# Changes to a minibinder against an anti-sigma factor antagonist

The target was an anti-sigma factor antagonist from Dactylosporangium, or possibly one domain of it.

Target sequence: MTDGIATGTVGGCVVVTPTGALDVATSPELHSLLHQTLDDGETRLVLDLSQVDFIDSTALRVLVSIHKRLREGGGFAVVCPHARIRRIFDLTALDRVLTLTDTVDEALEALSRPQP

Starting binder sequence: SEDDDLDALAQYFVRNLIRAFRAAEGEFPPEVPPVVRRMRVLDRMARGGGGDRREVRREMFAALDRFMKIVVDAAQ

In silico complex, binder last:
Amino acid sequence: MTDGIATGTVGGCVVVTPTGALDVATSPELHSLLHQTLDDGETRLVLDLSQVDFIDSTALRVLVSIHKRLREGGGFAVVCPHARIRRIFDLTALDRVLTLTDTVDEALEALSRPQP
Amino acid sequence: SEDDDLDALAQYFVRNLIRAFRAAEGEFPPEVPPVVRRMRVLDRMARGGGGDRREVRREMFAALDRFMKIVVDAAQ
Repeated sequence: MTDGIATGTVGGCVVVTPTGALDVATSPELHSLLHQTLDDGETRLVLDLSQVDFIDSTALRVLVSIHKRLREGGGFAVVCPHARIRRIFDLTALDRVLTLTDTVDEALEALSRPQP
Repeated sequence: SEDDDLDALAQYFVRNLIRAFRAAEGEFPPEVPPVVRRMRVLDRMARGGGGDRREVRREMFAALDRFMKIVVDAAQ
């Protein structure tokens, strides 16, 4: 298990839960873990940010890279219940690109629906 | 290309932050206006094609990081 990043499988999705800050020091590990998960054949991914207290542009770039990999036949949802972090997505307009939910259950539901 | 994708992403973030700032100027901490002024300069350089594109992009992400830290720290 990667230090500070928990992983598990729930409802046919891999749920990845980092803790603390996602910045230049920690985002490369998250990037490697997420891309390896997809390389292993997983197609539905939930990134749970409920334990994250800070993100920077390095983290945002990781999220966009995963979104791009999964937009054609996979699913990516980001759990972001905290207004402080949610505000970053609003200000950068990533809330228009990413599927953002308040809970893991909502994310799992969003990824269980067929995509047109 | 990767450079085109990263330029587009940096520009997307910066332009949306400039828009958000203009919509609610008085609601941001006093450290924000200088950062937005820098973002506007960088956005003009990117539109004009002047300067080193990778350096402009790097500075856009740096300005974005400063903006995000100020806003997140103030929300406590």

All structures and outcomes here were computed predictions, and none was checked by experiment.

## L6→W

The L6→W variant scored far below the starting design, which remained the incumbent. On the binder's first helix, leucine had only grazed target R61. Tryptophan lay against that arginine, but distant binder A75 lost contact with target R84, so the bulky ring may have shifted the overall fit.

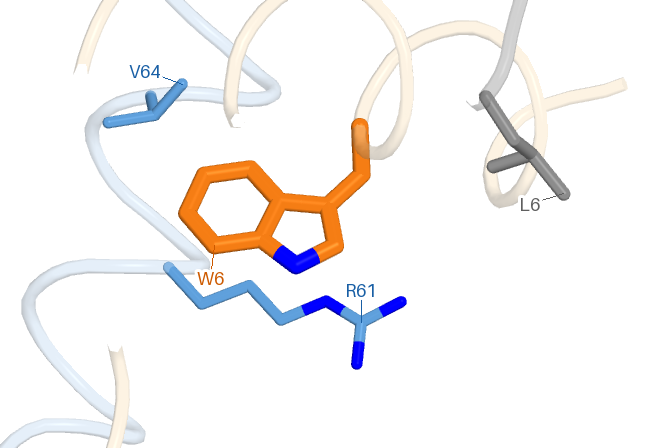
L6→W beside target R61 and V64, with the old binder superposed on the new pose (old side chain gray, new orange, target residues blue). Throughout, dashed lines are the polar contacts of just the one model drawn; the text follows the consensus of the predictions, so the two can differ.

## R19→K

R19→K made no appreciable difference and was not kept. Binder R19, on the first helix, sat near the positively charged target R96. Lysine put the same charge there, presumably leaving any repulsion unrelieved.

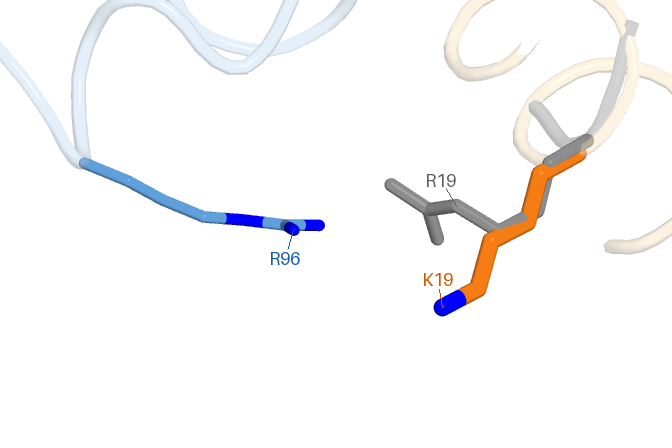
R19→K near target R96.

## F28→I

The predicted effect of F28→I was strongly negative. Phenylalanine had reached from a binder loop to target L91, and with isoleucine the binder could not be placed reliably. Although also hydrophobic, the shorter, branched side chain may have lacked the ring's reach.

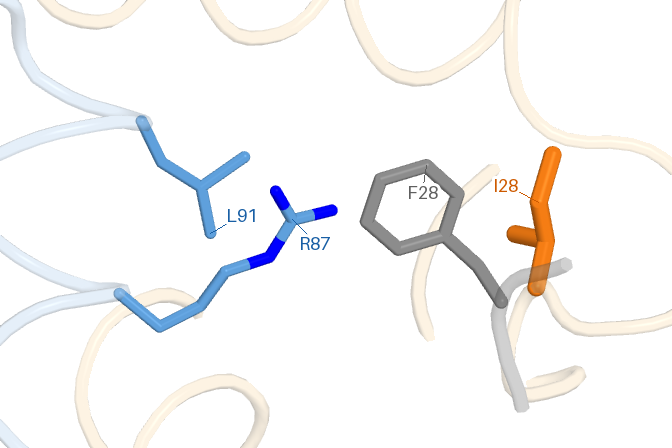
F28→I overlaid on the earlier pose, with target R87 and L91.

## L9→M

With L9→M, the design scored about level with the incumbent, so leucine stayed. Both side chains lay against target R61 and V64 from the first helix, although binder M68 lost contact with target S57. Methionine, similarly sized and nonpolar, appeared to be an adequate substitute.

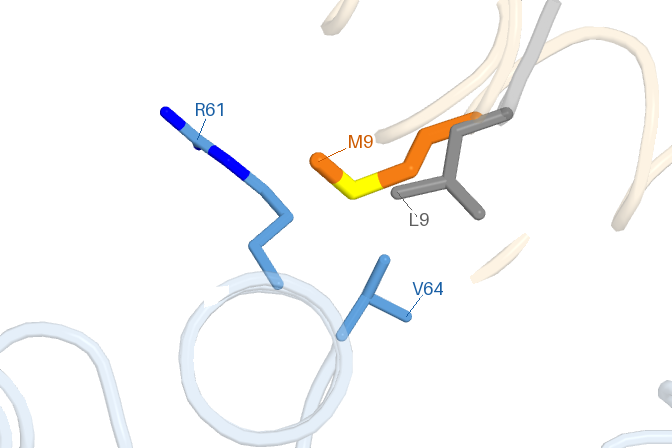
L9→M with target R61 and V64.

## F13→E

F13→E was predicted to impair binding severely. This first-helix phenylalanine had nestled among target L60, T92 and L94, whereas the variant had no dependable docking arrangement. Burying a carboxylate in such a largely nonpolar patch would probably strip away its water with little compensation.

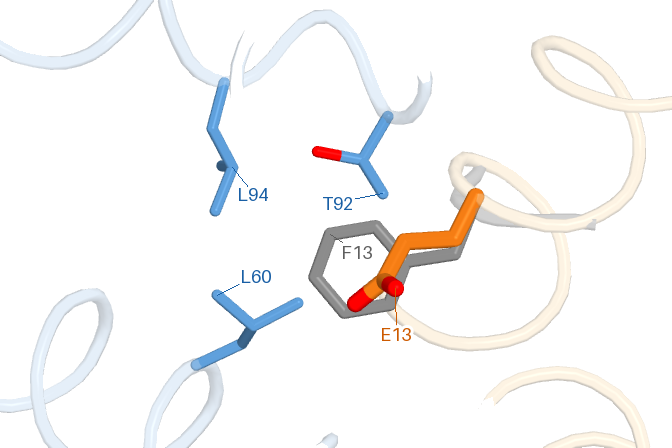
F13→E overlaid on the earlier pose, with target L60, T92 and L94.

## A20→F

The A20→F variant fell far below the incumbent. Alanine, on the first helix, had just brushed target L91, and phenylalanine left the binder's placement uncertain. A light contact need not mean spare room, and the ring may simply have been too large.

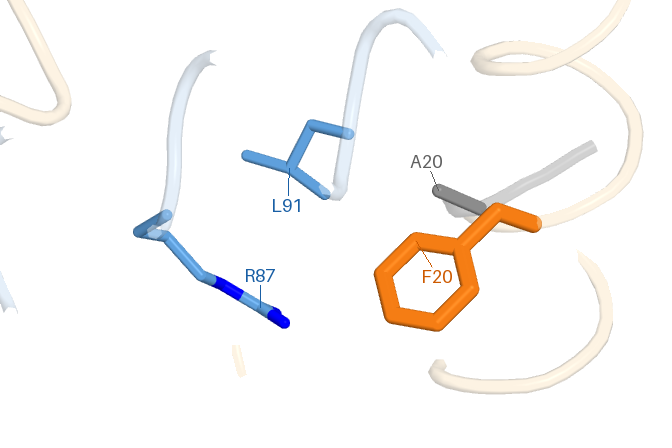
A20→F in the earlier pose, beside target R87 and L91.

## L6→R

L6→R had a large negative predicted effect. Leucine had sat at the fringe of target R61, and no trustworthy complex emerged with arginine. Repulsion between neighbouring positive charges was a plausible cause.

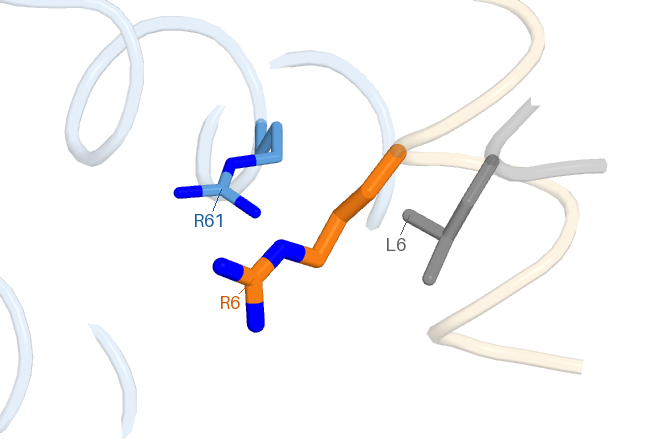
L6→R in the earlier pose, beside target R61.

## F28→K

Changing the loop by F28→K was predicted to weaken binding greatly. The ring that had rested on target L91 was gone, and the binder's position was unresolved. Together with the isoleucine result, this suggested a need for a broad, flat hydrophobic surface.

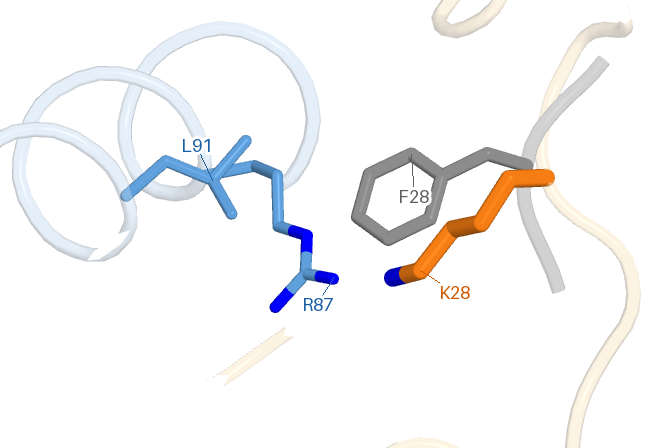
F28→K overlaid on the earlier pose, with target R87 and L91.

## D52→S

The predicted effect of D52→S was neutral, and it was not carried forward. Neither residue in this binder loop touched the target consistently. Elsewhere, binder M68 traded target S57 for I55, and binder D5 lost its salt bridge to target K68, with no evident net cost.

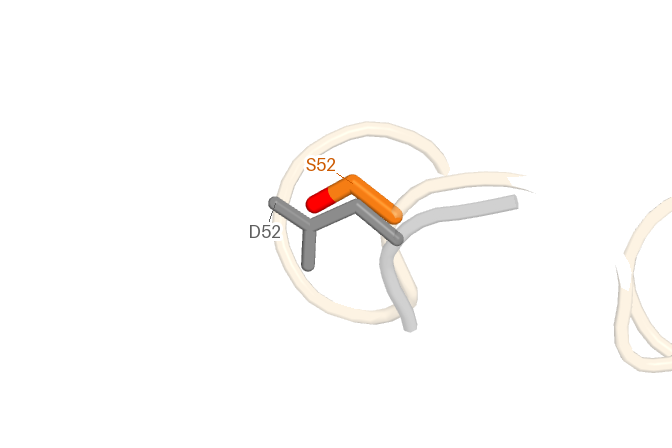
D52→S, with no target residue near enough to draw.

## L64→V

L64→V scored above the starting design and became the incumbent. On the third helix, leucine had pressed against target S57, which valine only skimmed, and binder M68 also lost contact with that serine. A smaller side chain may have eased crowding beside a polar residue, but the contacts alone did not explain the gain.

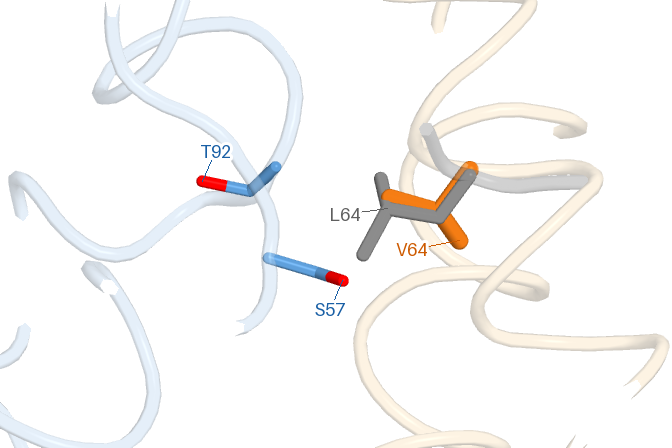
L64→V with target S57 and T92.

## M68→F

Added to the new incumbent, M68→F left the prediction essentially unchanged and was dropped. Phenylalanine kept this third-helix position's contacts with target D56, L60 and I88 and added T92. Binder F13 and V72 gained contacts with target S57 and F54, respectively, while binder N16 and V71 lost theirs with target A93 and L91. The gains and losses may have cancelled.

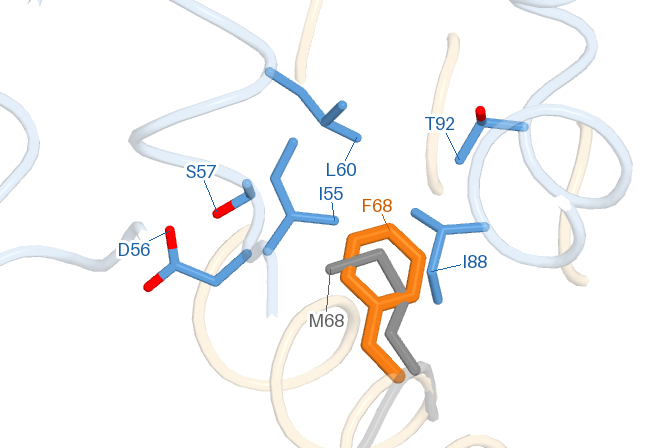
M68→F among target I55, D56, S57, L60, I88 and T92.

## L9→D

A steep loss of binding was predicted for L9→D. Leucine had covered target R61 and V64, but with aspartate no convincing complex was found. Since methionine was tolerated, the position seemed to need nonpolar bulk more than a charge complementary to the arginine.

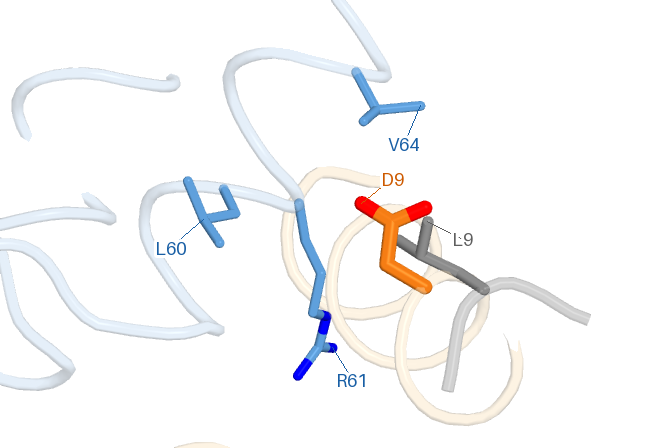
L9→D in the earlier pose, with target L60, R61 and V64.

## L6→Q

The L6→Q variant scored far below the incumbent. Glutamine replaced leucine's glancing touch on target R61 with a hydrogen bond, but packing was lost between binder Y12 and target A93, and between binder F61 and target S57. Hydrogen bonds compete with water, and this one may not have repaid those losses.

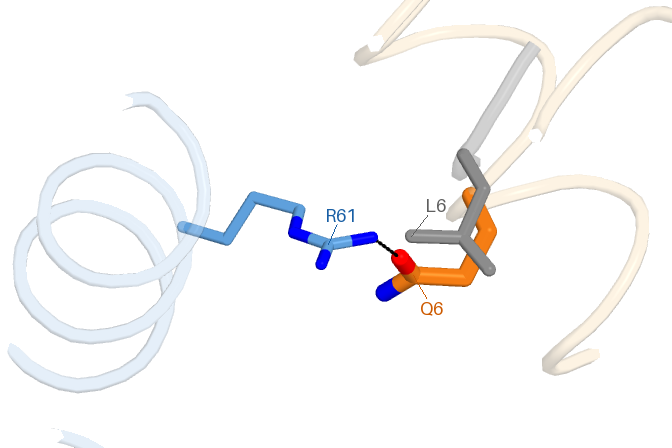
L6→Q beside target R61.

## F61→R

For F61→R, the predicted effect was sharply negative. The third-helix phenylalanine had leaned on target S57 and R61, and the variant could not be docked with confidence. The change probably exchanged a ring's favourable contact with the target arginine for charge repulsion.

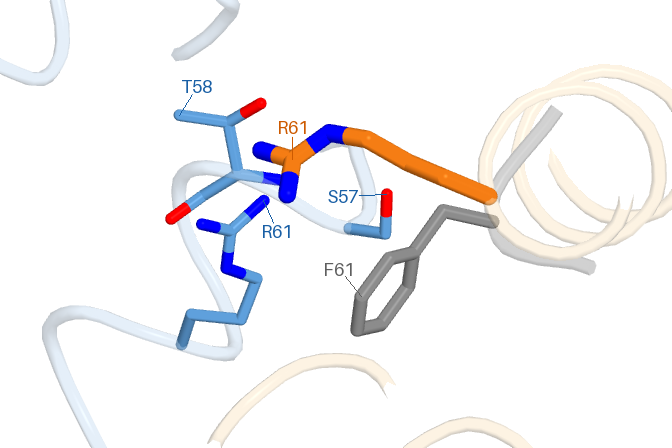
Binder F61→R in the earlier pose, with target S57, T58 and R61.

## Y12→V

Y12→V scored on a par with the incumbent and was not adopted. From the first helix, tyrosine had touched target A93 and hydrogen-bonded to its backbone, while valine made no lasting target contact. A new hydrogen bond from binder N16 to the backbone of target T92 may have compensated.

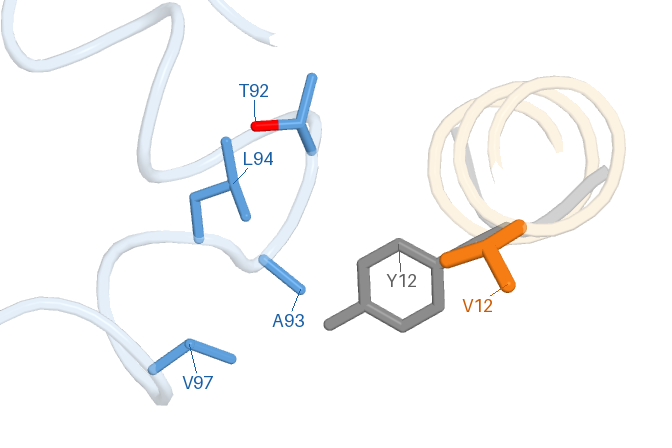
Y12→V with target T92, A93, L94 and V97.

## V72→Q

V72→Q was predicted to improve binding, and it joined L64→V in the incumbent. Valine, on the third helix, had touched target R84 and I88. Glutamine kept the I88 contact, reached target F54 and hydrogen-bonded to the backbone of target I55, while its own backbone bonded to R84. Its length and amide tip seemed suited to a target loop offering both nonpolar surface and a backbone partner.

Elsewhere, binder L17 gained contact with target T92, and binder M68 with target I55. Binder F61 lost target S57, and the salt bridge between binder D5 and target K68 disappeared.

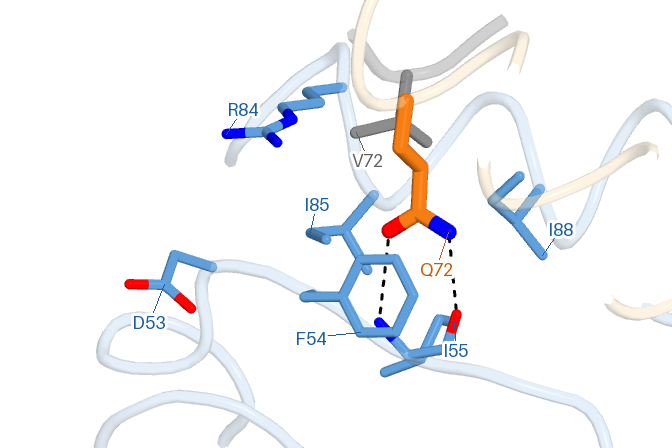
V72→Q among target D53, F54, I55, R84, I85 and I88.

## M68→R

M68→R scored far below the updated incumbent. Methionine had contacted target I55, D56, L60 and I88. Arginine kept D56 and I88, gave up L60, and took over both the contact with target F54 from binder K69 and the I55 backbone bond from binder Q72. Binder A75 also lost target R84, although binder D5 regained its salt bridge and binder D65 gained packing against target S57. The charged side chain apparently disrupted its neighbours while leaving hydrophobic surface uncovered.

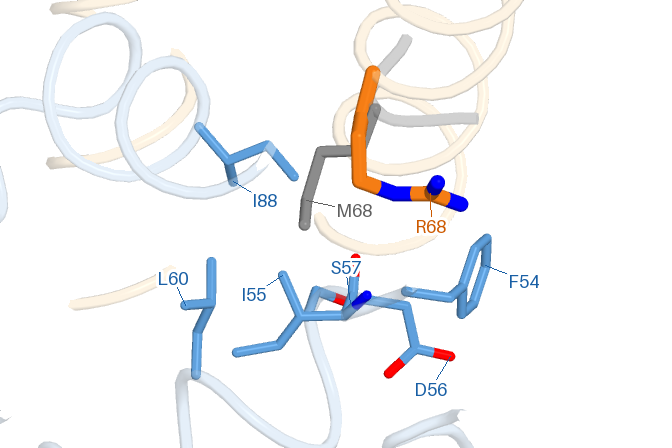
M68→R among target F54, I55, D56, S57, L60 and I88.

## L6→D

L6→D was predicted neither to improve nor to impair binding appreciably, so leucine remained. Aspartate turned the faint contact with target R61 into a salt bridge, and binder D5 again paired with target K68. Complementary charge may explain why it was tolerated where tryptophan, arginine and glutamine were not.

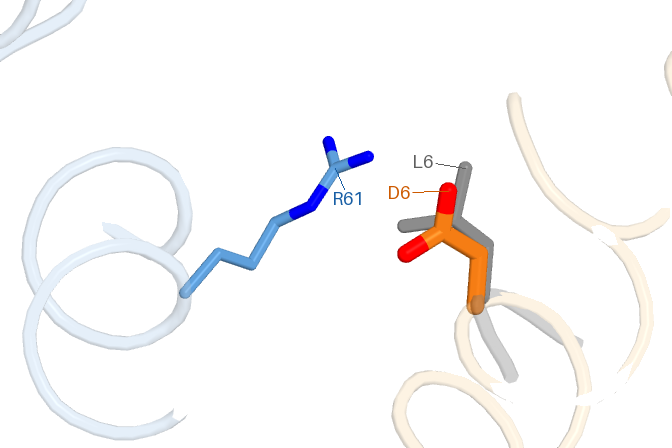
L6→D beside target R61.

## The final design

The best design combined L64→V and V72→Q. It scored far above the start, with a confidently predicted interface.

Final binder sequence: SEDDDLDALAQYFVRNLIRAFRAAEGEFPPEVPPVVRRMRVLDRMARGGGGDRREVRREMFAAVDRFMKIVQDAAQ

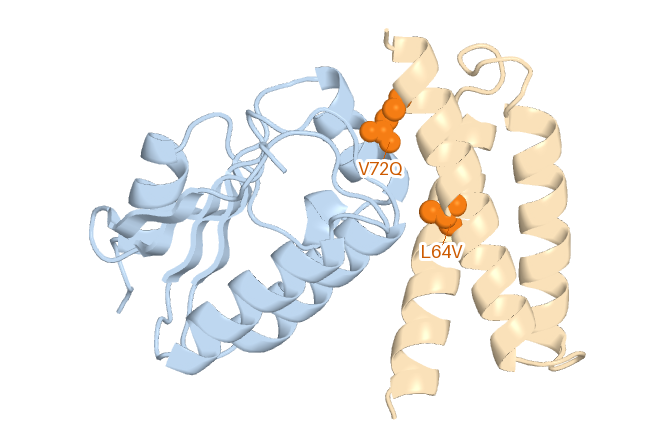
The final complex, with the target pale blue, the binder pale orange, and the side chains from L64→V and V72→Q as orange spheres.

## What this target wants from a binder

The predictions favoured a hydrophobic foundation: leucine or methionine at binder position 9 against target R61 and V64, and phenylalanines at 13 against target L60, T92 and L94, at 28 against target L91, and at 61 against target R61. Binder position 68 accepted methionine or phenylalanine over target L60 and I88. Alongside these, the predictions preferred the smaller valine at binder position 64 and, at 72, a glutamine able to reach the backbone of target I55.

They disfavoured the charged replacements tried in that foundation, isoleucine at binder position 28, a bulky ring at 20, and tryptophan, arginine or glutamine at 6. The changes tried at binder positions 12, 19 and 52 mattered little. An added hydrogen bond or salt bridge did not by itself ensure better predicted binding, and was best judged alongside the packing gained or lost around it.